# A nanobody on the helical face of a DUF2267 protein

The target was a DUF2267 domain-containing protein, and the surface that the nanobody came to cover was built mainly from helices, with loops alongside. It mixed aliphatic and aromatic side chains with polar and charged ones.

Target sequence: MPHHGFYAKVCQGMPALIHQWLTHGRGDADRLALILAETARVAGLGDPGETPDGNTLSLWARGNGAEPPHWAVRTALFLLVQMPAKPVPDTDTEACAWAYCWLRNRDFHDRDAALAALPEHLREVMAPAITAAWNDRQGLRLV

Starting nanobody: EVQLVESGGGVVQPGGSLRLSCVASRIPFSKTYFAWYRQTPGNQRDWLATILREGLAFYADSVKGRFTVSRDNAKNTVYLQMNSLRPEDTALYYCRDLTRGYWGQGTLVTVSS

Structure prediction before any mutation:
Amino acid sequence: MPHHGFYAKVCQGMPALIHQWLTHGRGDADRLALILAETARVAGLGDPGETPDGNTLSLWARGNGAEPPHWAVRTALFLLVQMPAKPVPDTDTEACAWAYCWLRNRDFHDRDAALAALPEHLREVMAPAITAAWNDRQGLRLV
Amino acid sequence: EVQLVESGGGVVQPGGSLRLSCVASRIPFSKTYFAWYRQTPGNQRDWLATILREGLAFYADSVKGRFTVSRDNAKNTVYLQMNSLRPEDTALYYCRDLTRGYWGQGTLVTVSS
């Protein structure tokens, strides 16, 4: 049963990741949704299709109905790791979502490379989640 | 009509630096998002960096830590500072008005011994 595994924590943490973008992105939700969709397109982090409105972004952040699409959470992480405010994940499930997206947004040769490529302020807080995400990516979640 | 003119390209040795400029005309520059792209023959244009009108910048992983985008609204100019250049950075570099989709003509950067 993979229900107690890493991916379950990832799914629980995805709304919090979107909420971090709403908190740190500065501006109204419609503008933040536009920046998210445009960034996904230029950075190749998935296809948003139509640009979501700010209400849709806010619903994703609450996690009480609409599941955030993977392009949105991947793009939010891509932006958050570059923010001058140096946001960090607040919970274990959020850290799992951050690590999941980190390993999807870029290819790494090994776990140590993935950890070293993180901004310095994230390396300690994310180290356990990066290890779990790395093992999950190698297919261990199917065992 | 919008005009974006890149300059500052040239030949540089590995490990060297260059600063590219993109001068924009006939647009509301201070309200415009800009991006830098590059292109090698036979390939699609690769996104490198975006700068928002507030000056906040985001980077592709391939250039993060080495390239810096900035803007000077008084001069209607976007810059790309490129440090620690590698041979794989050899490309035509384009500035783009992301708000309207316009492209510049490009400036060539060659990184070679």
């Amino acid at each position: 049963m993979p229900h107690h595994g890493f991916y379950a924590k990832v799914c629980q943490g995805m709304p919090a990741l979107i909420h971090q973008w709403l908190t740190h992105g500065r501006g109204d939700a419609d503008r933040l949704a536009l920046i998210l969709a445009e960034t996904a397109r230029v950075a190749g982090l998935g296809d948003p299709g139509e640009t979501p409105d700010g209400n849709t972004l806010s619903l994703w952040a609450r996690g009480n109905g609409a599941e955030p699409p993977h392009w949105a959470v991947r793009t939010a992480l891509f932006l958050l790791v570059q923010m001058p405010a140096k946001p960090v994940p607040d919970t274990d499930t959020e850290a799992c979502a951050w690590a999941y997206c980190w390993l999807r947004n870029r290819d790494f040769h090994d776990r140590d490379a993935a950890l070293a490529a993180l901004p310095e302020h994230l390396r300690e807080v994310m180290a356990p989640a990066i290890t779990a995400a790395w093992n999950d990516r190698q297919g261990l979640r199917l065992v | 009509e919008v005009q974006l003119v890149e300059s500052g390209g040239g030949v540089v040795q590995p490990g060297g630096s260059l600063r590219l400029s993109c001068v924009a005309s006939r647009i509301p520059f201070s309200k415009t998002y800009f991006a830098w792209y590059r292109q090698t023959p036979g390939n699609q244009r690769d996104w490198l960096a975006t700068i928002l009108r507030e000056g906040l910048a985001f980077y592709a992983d391939s250039v993060k830590g080495r390239f810096t985008v900035s803007r000077d609204n008084a001069k209607n100019t976007v810059y790309l500072q490129m440090n620690s250049l590698r041979p794989e950075d050899t490309a035509l570099y384009y500035c783009r008005d992301l708000t309207r989709g316009y492209w510049g003509q490009g400036t060539l950067v060659t990184v070679s011994s």

All structures were modelled, and all effects on binding were predicted from those models rather than measured. Residues are numbered sequentially along each chain, not by an antibody convention. Each mutant was made from, and compared with, the best design so far, called the baseline.

## The binding loops and target Arg31

The first mutant, Phe58Asp + Leu98Glu, ranked worse than the starting nanobody. It exchanged hydrophobic side chains in the binding loops CDR2 and CDR3 for carboxylates. Neither design could be placed reliably on the target, so contacts offered no explanation, and neither replacement could be blamed alone.

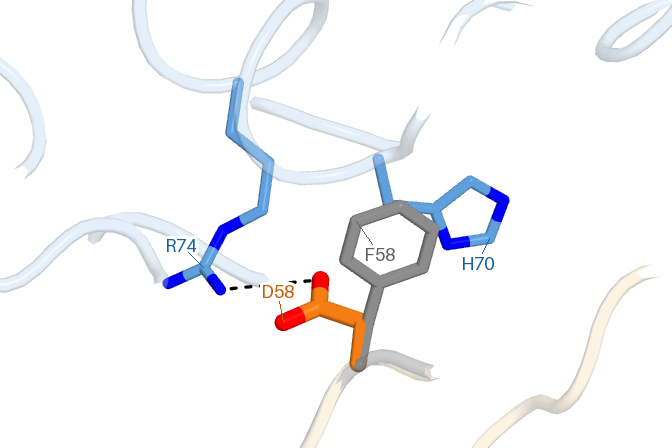
Phe58Asp near target His70 and Arg74, with the old binder laid onto the new pose, the old side chain gray, the new one orange and target residues blue. Throughout, dashed lines are the polar contacts of just the one model drawn; a bond that most other predictions lack is treated as absent in the text.

Arg53Pro, in CDR2, ranked far better and became the baseline. The nanobody now had a credible pose, although Pro53 only grazed target Arg31. The benefit may have come from removing a positive charge near that arginine, from stiffening the loop with proline's ring, or from both.

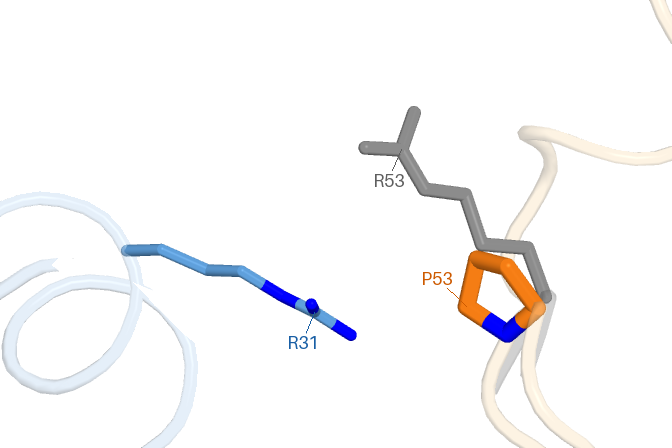
Arg53Pro beside target Arg31.

The CDR1 replacement Tyr33Met ranked better and was carried forward. The tyrosine had rested against target Ile35, whereas the methionine merely brushed target Glu38. These contacts did not explain the gain, though a slimmer, more flexible side chain may have let its neighbours settle.

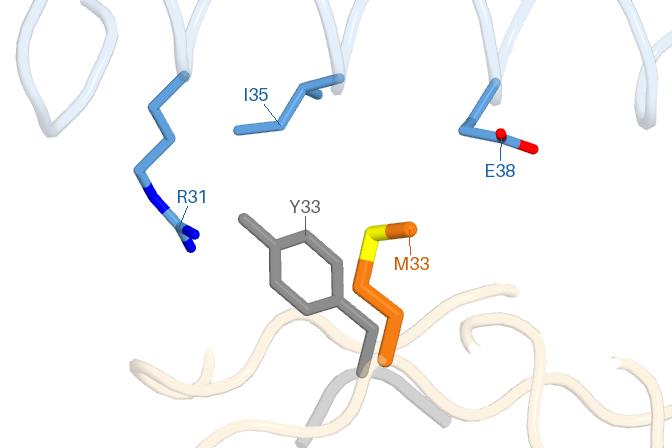
Tyr33Met with target Arg31, Ile35 and Glu38.

## CDR2 at target Ile35 and Gln82

With Leu52Lys, the nanobody ranked far worse. The leucine had lain against target Ile35, and the mutant no longer had a well-defined placement. A lysine here would plausibly have had to shed water beside a hydrocarbon surface, with the like charge of target Arg31 nearby.

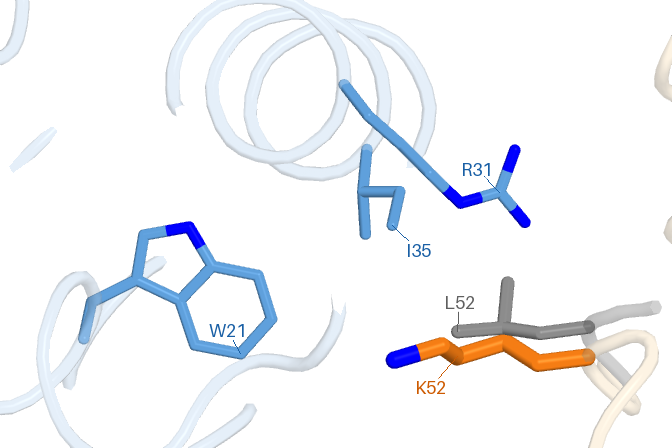
Leu52Lys with target Trp21, Arg31 and Ile35.

Pro53Trp left the ranking about the same, and proline stayed. In the baseline, Pro53 now sat against target Arg31; the indole kept that contact and also reached target Ile35. Covering more surface brought no clear advantage.

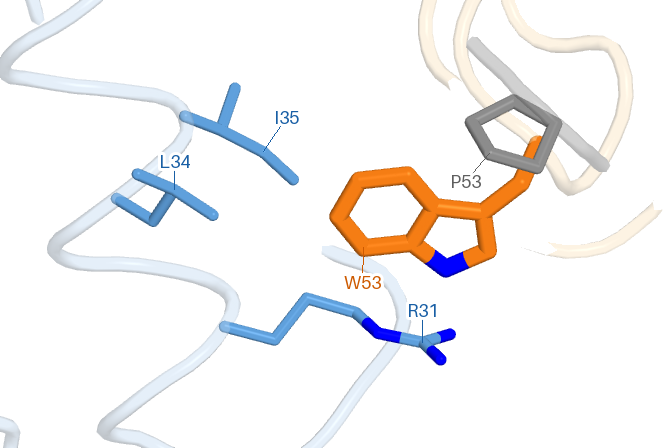
Pro53Trp with target Arg31, Leu34 and Ile35.

The Leu52Asn mutant ranked worse. Asparagine still met target Ile35, as leucine had, and binder Leu56 gained a contact with target Arg26. An amide of roughly leucine's size was probably a poorer partner for isoleucine, whose side chain cannot replace hydrogen bonds to water.

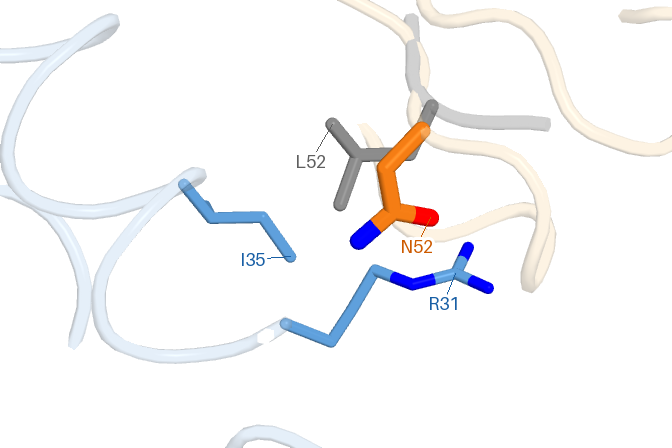
Leu52Asn beside target Arg31 and Ile35.

At the end of CDR2, Tyr59Arg ranked far worse. Both residues hydrogen-bonded to target Gln82 through their backbone, but in the mutant, binder Lys64 lost its contact with that glutamine. The added positive charge may have displaced the lysine, or the aromatic ring may have been supporting this part of the nanobody.

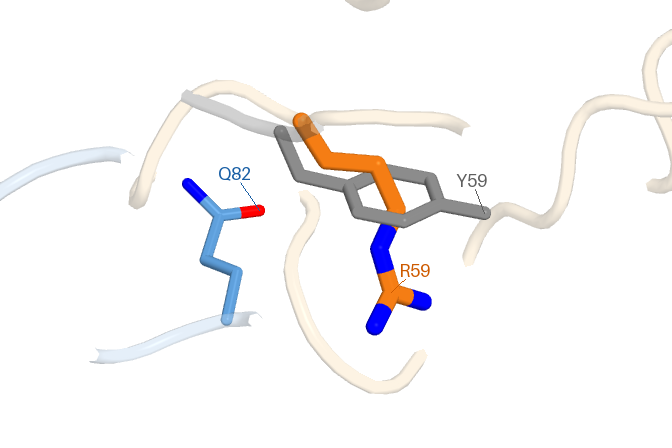
Tyr59Arg beside target Gln82.

Leu52Phe ranked about level with the baseline and was not adopted. The ring leaned on target Ile35 just as leucine had. Together with the lysine and asparagine mutants, this suggested that nonpolar character mattered more than exact shape at binder position 52.

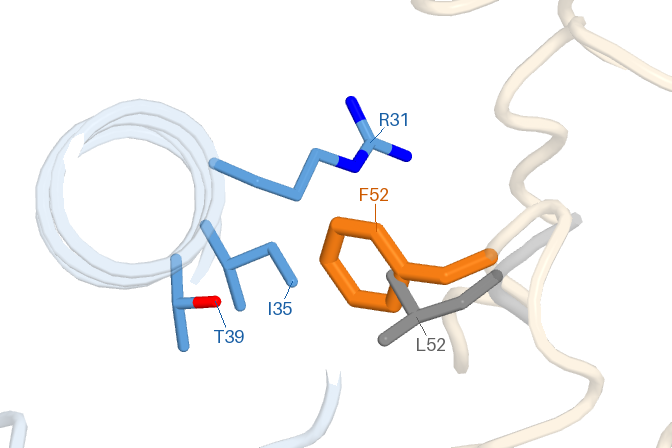
Leu52Phe with target Arg31, Ile35 and Thr39.

Pro53Phe ranked far worse. Yet phenylalanine retained proline's contact with target Arg31 and added target Ile35, while binder Met33 reached target Leu34. The contacts left the result unexplained. Neither bulk nor loss of proline's rigidity was a sufficient reason, since the larger tryptophan had been tolerated.

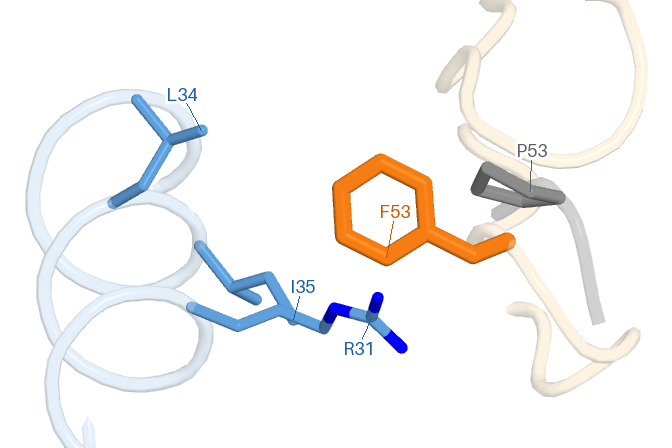
Pro53Phe with target Arg31, Leu34 and Ile35.

## The patch around target Leu79

Leu56Phe ranked far better, and it joined Pro53 and Met33 in the baseline. Leucine had touched the target's loop residues Met83 and Pro84. Phenylalanine kept these and extended to Leu79 and Gln82 on the adjoining target helix, while binder Phe58 gained contact with target Thr39. The broad ring appeared to fill a largely nonpolar corner between helix and loop that leucine had only partly occupied.

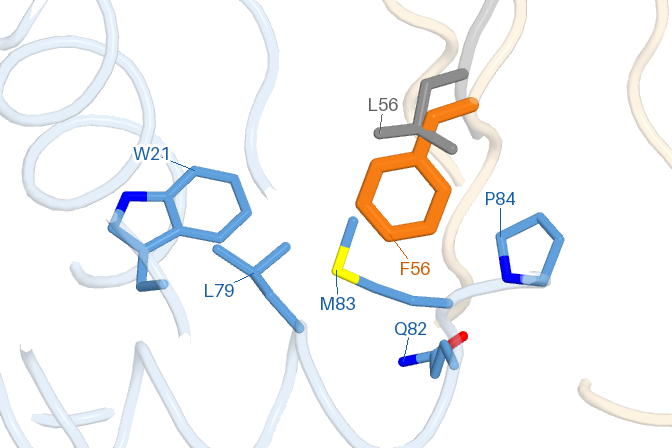
Leu56Phe among target Trp21, Leu79, Gln82, Met83 and Pro84.

The ranking was essentially unchanged by Phe58Tyr, so phenylalanine remained. Both rings lay against target Thr39, Leu79 and Gln82, and tyrosine added a hydrogen bond to the threonine. That bond may only have repaid the cost of taking a hydroxyl out of water.

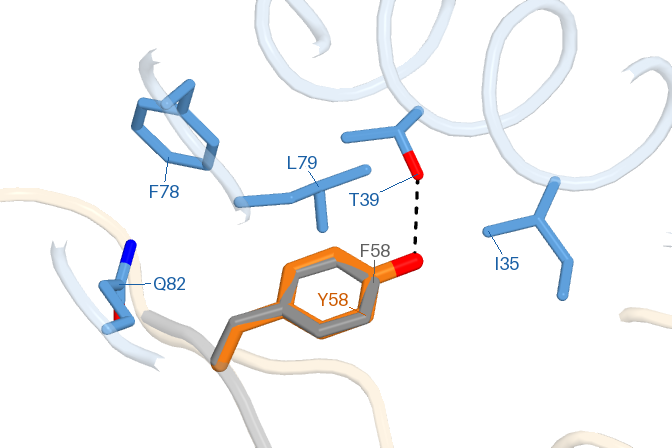
Phe58Tyr with target Ile35, Thr39, Phe78, Leu79 and Gln82.

## CDR3 and CDR2 around target Glu38, Thr39 and Gln82

The double mutant Leu98Tyr + Thr99Ile ranked better, and both replacements were kept. Neither of the original CDR3 residues had touched the target consistently. Tyr98 now nestled against target Glu38 and Val42 and hydrogen-bonded to the backbone and side chain of target Thr39, while Ile99 met target Leu34. Elsewhere, binder Met33 gained target Arg31 and Ile35, and binder Phe56 reached target Trp21. A ring with a polar tip seemed well matched to this mixed surface, as did isoleucine to leucine, but their contributions could not be separated.

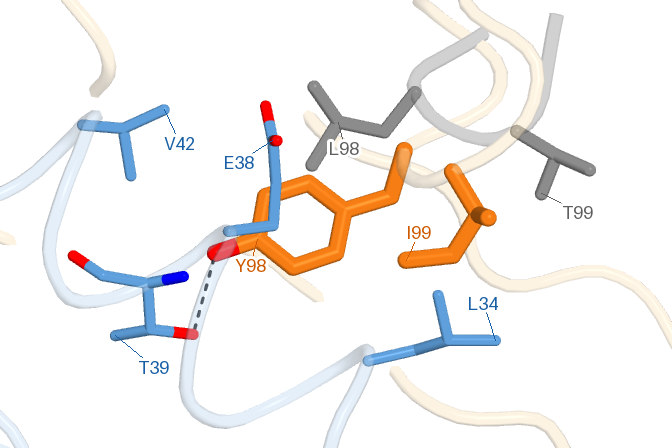
Leu98Tyr + Thr99Ile with target Leu34, Glu38, Thr39 and Val42.

Tyr59Phe ranked much like the baseline, which retained tyrosine. The backbone hydrogen bond to target Gln82 survived, although binder Phe56 lost touch with target Trp21. The hydroxyl thus appeared dispensable, so the earlier arginine result more likely reflected added charge or loss of the ring.

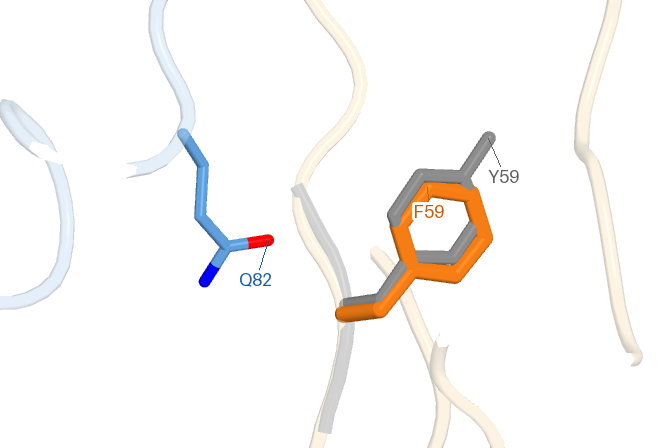
Tyr59Phe beside target Gln82.

Tyr98Arg produced a mutant that ranked far worse. Arginine formed a salt bridge with target Glu38 but gave up tyrosine's packing there and at target Val42, along with the hydrogen bonds to target Thr39. Binder Arg96 lost its own salt bridge to the same glutamate, so the new ion pair merely took the place of an existing one. Binder Met33 also lost target Arg31 and Ile35, while binder Pro53 regained contact with that arginine. Charge pairing apparently could not substitute for the tyrosine's fit.

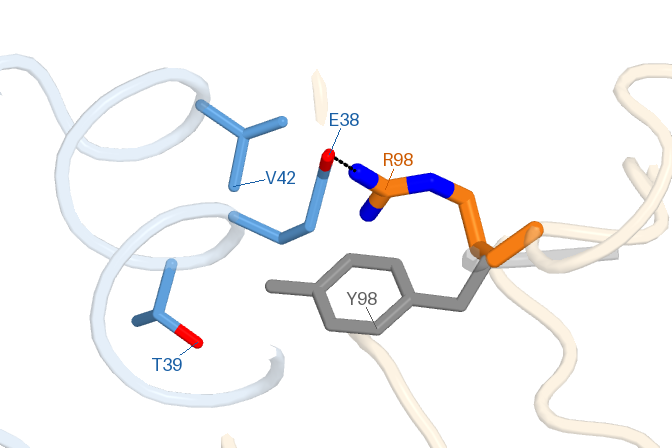
Tyr98Arg with target Glu38, Thr39 and Val42.

Phe58Trp ranked worse. The indole kept contact with target Leu79 and Gln82 but traded target Thr39 for Ile35, and binder Phe56 lost its hold on target Leu79 and Gln82. The larger ring probably crowded its neighbour off the surface they had shared.

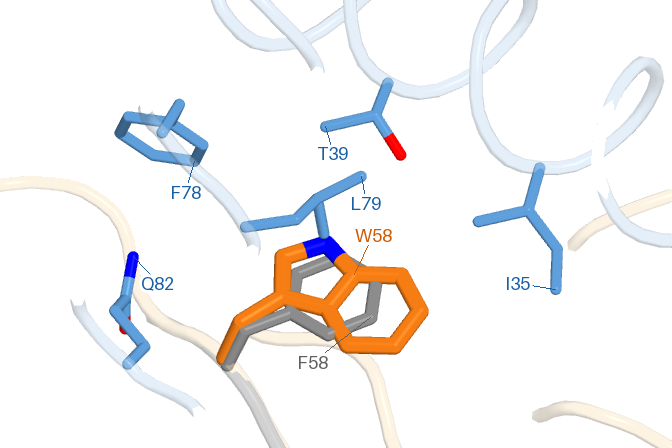
Phe58Trp with target Ile35, Thr39, Phe78, Leu79 and Gln82.

## The interface as a whole

The best design overall carried Tyr33Met + Arg53Pro + Leu56Phe + Leu98Tyr + Thr99Ile. It ranked far better than the starting nanobody, and its interface was predicted with confidence.

Final nanobody: EVQLVESGGGVVQPGGSLRLSCVASRIPFSKTMFAWYRQTPGNQRDWLATILPEGFAFYADSVKGRFTVSRDNAKNTVYLQMNSLRPEDTALYYCRDYIRGYWGQGTLVTVSS

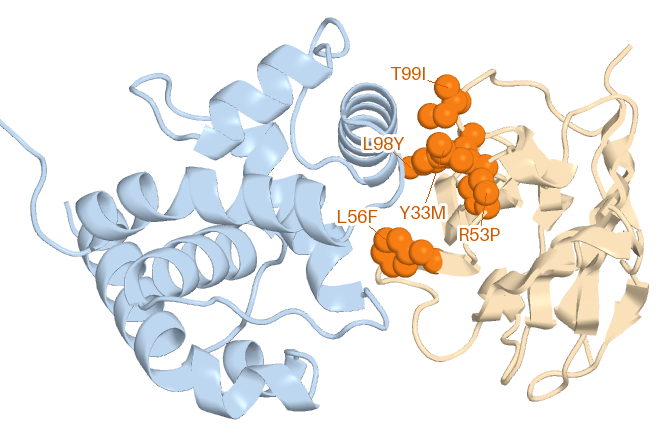
The final complex, with the target pale blue, the binder pale orange and the side chains that differ from the start as orange spheres.

The predictions favored a nonpolar centre supplied by CDR2: leucine or phenylalanine at binder position 52 against target Ile35, phenylalanine at 56 across target Leu79, Gln82, Met83 and Pro84, and phenylalanine or tyrosine at 58. In support, they preferred methionine to tyrosine at binder position 33, and accepted proline or tryptophan at 53 and tyrosine or phenylalanine at 59. In CDR3 they favored Tyr98, hydrogen-bonded to target Thr39, together with Ile99 against target Leu34.

Other contacts were present in the model but never tested by replacement. Binder Trp47 covered target Val42, Ala43 and Phe78, and binder Glu54, Asp61 and Arg96 formed salt bridges with target Arg31, Arg106 and Glu38, respectively.

The predictions disfavored lysine or asparagine at binder position 52, arginine at 53, 59 or 98, phenylalanine at 53 and tryptophan at 58. Overall, they favored hydrophobic and aromatic side chains sized to share the target's surface with their neighbours, and an added contact, hydrogen bond or salt bridge was not in itself enough to improve a design.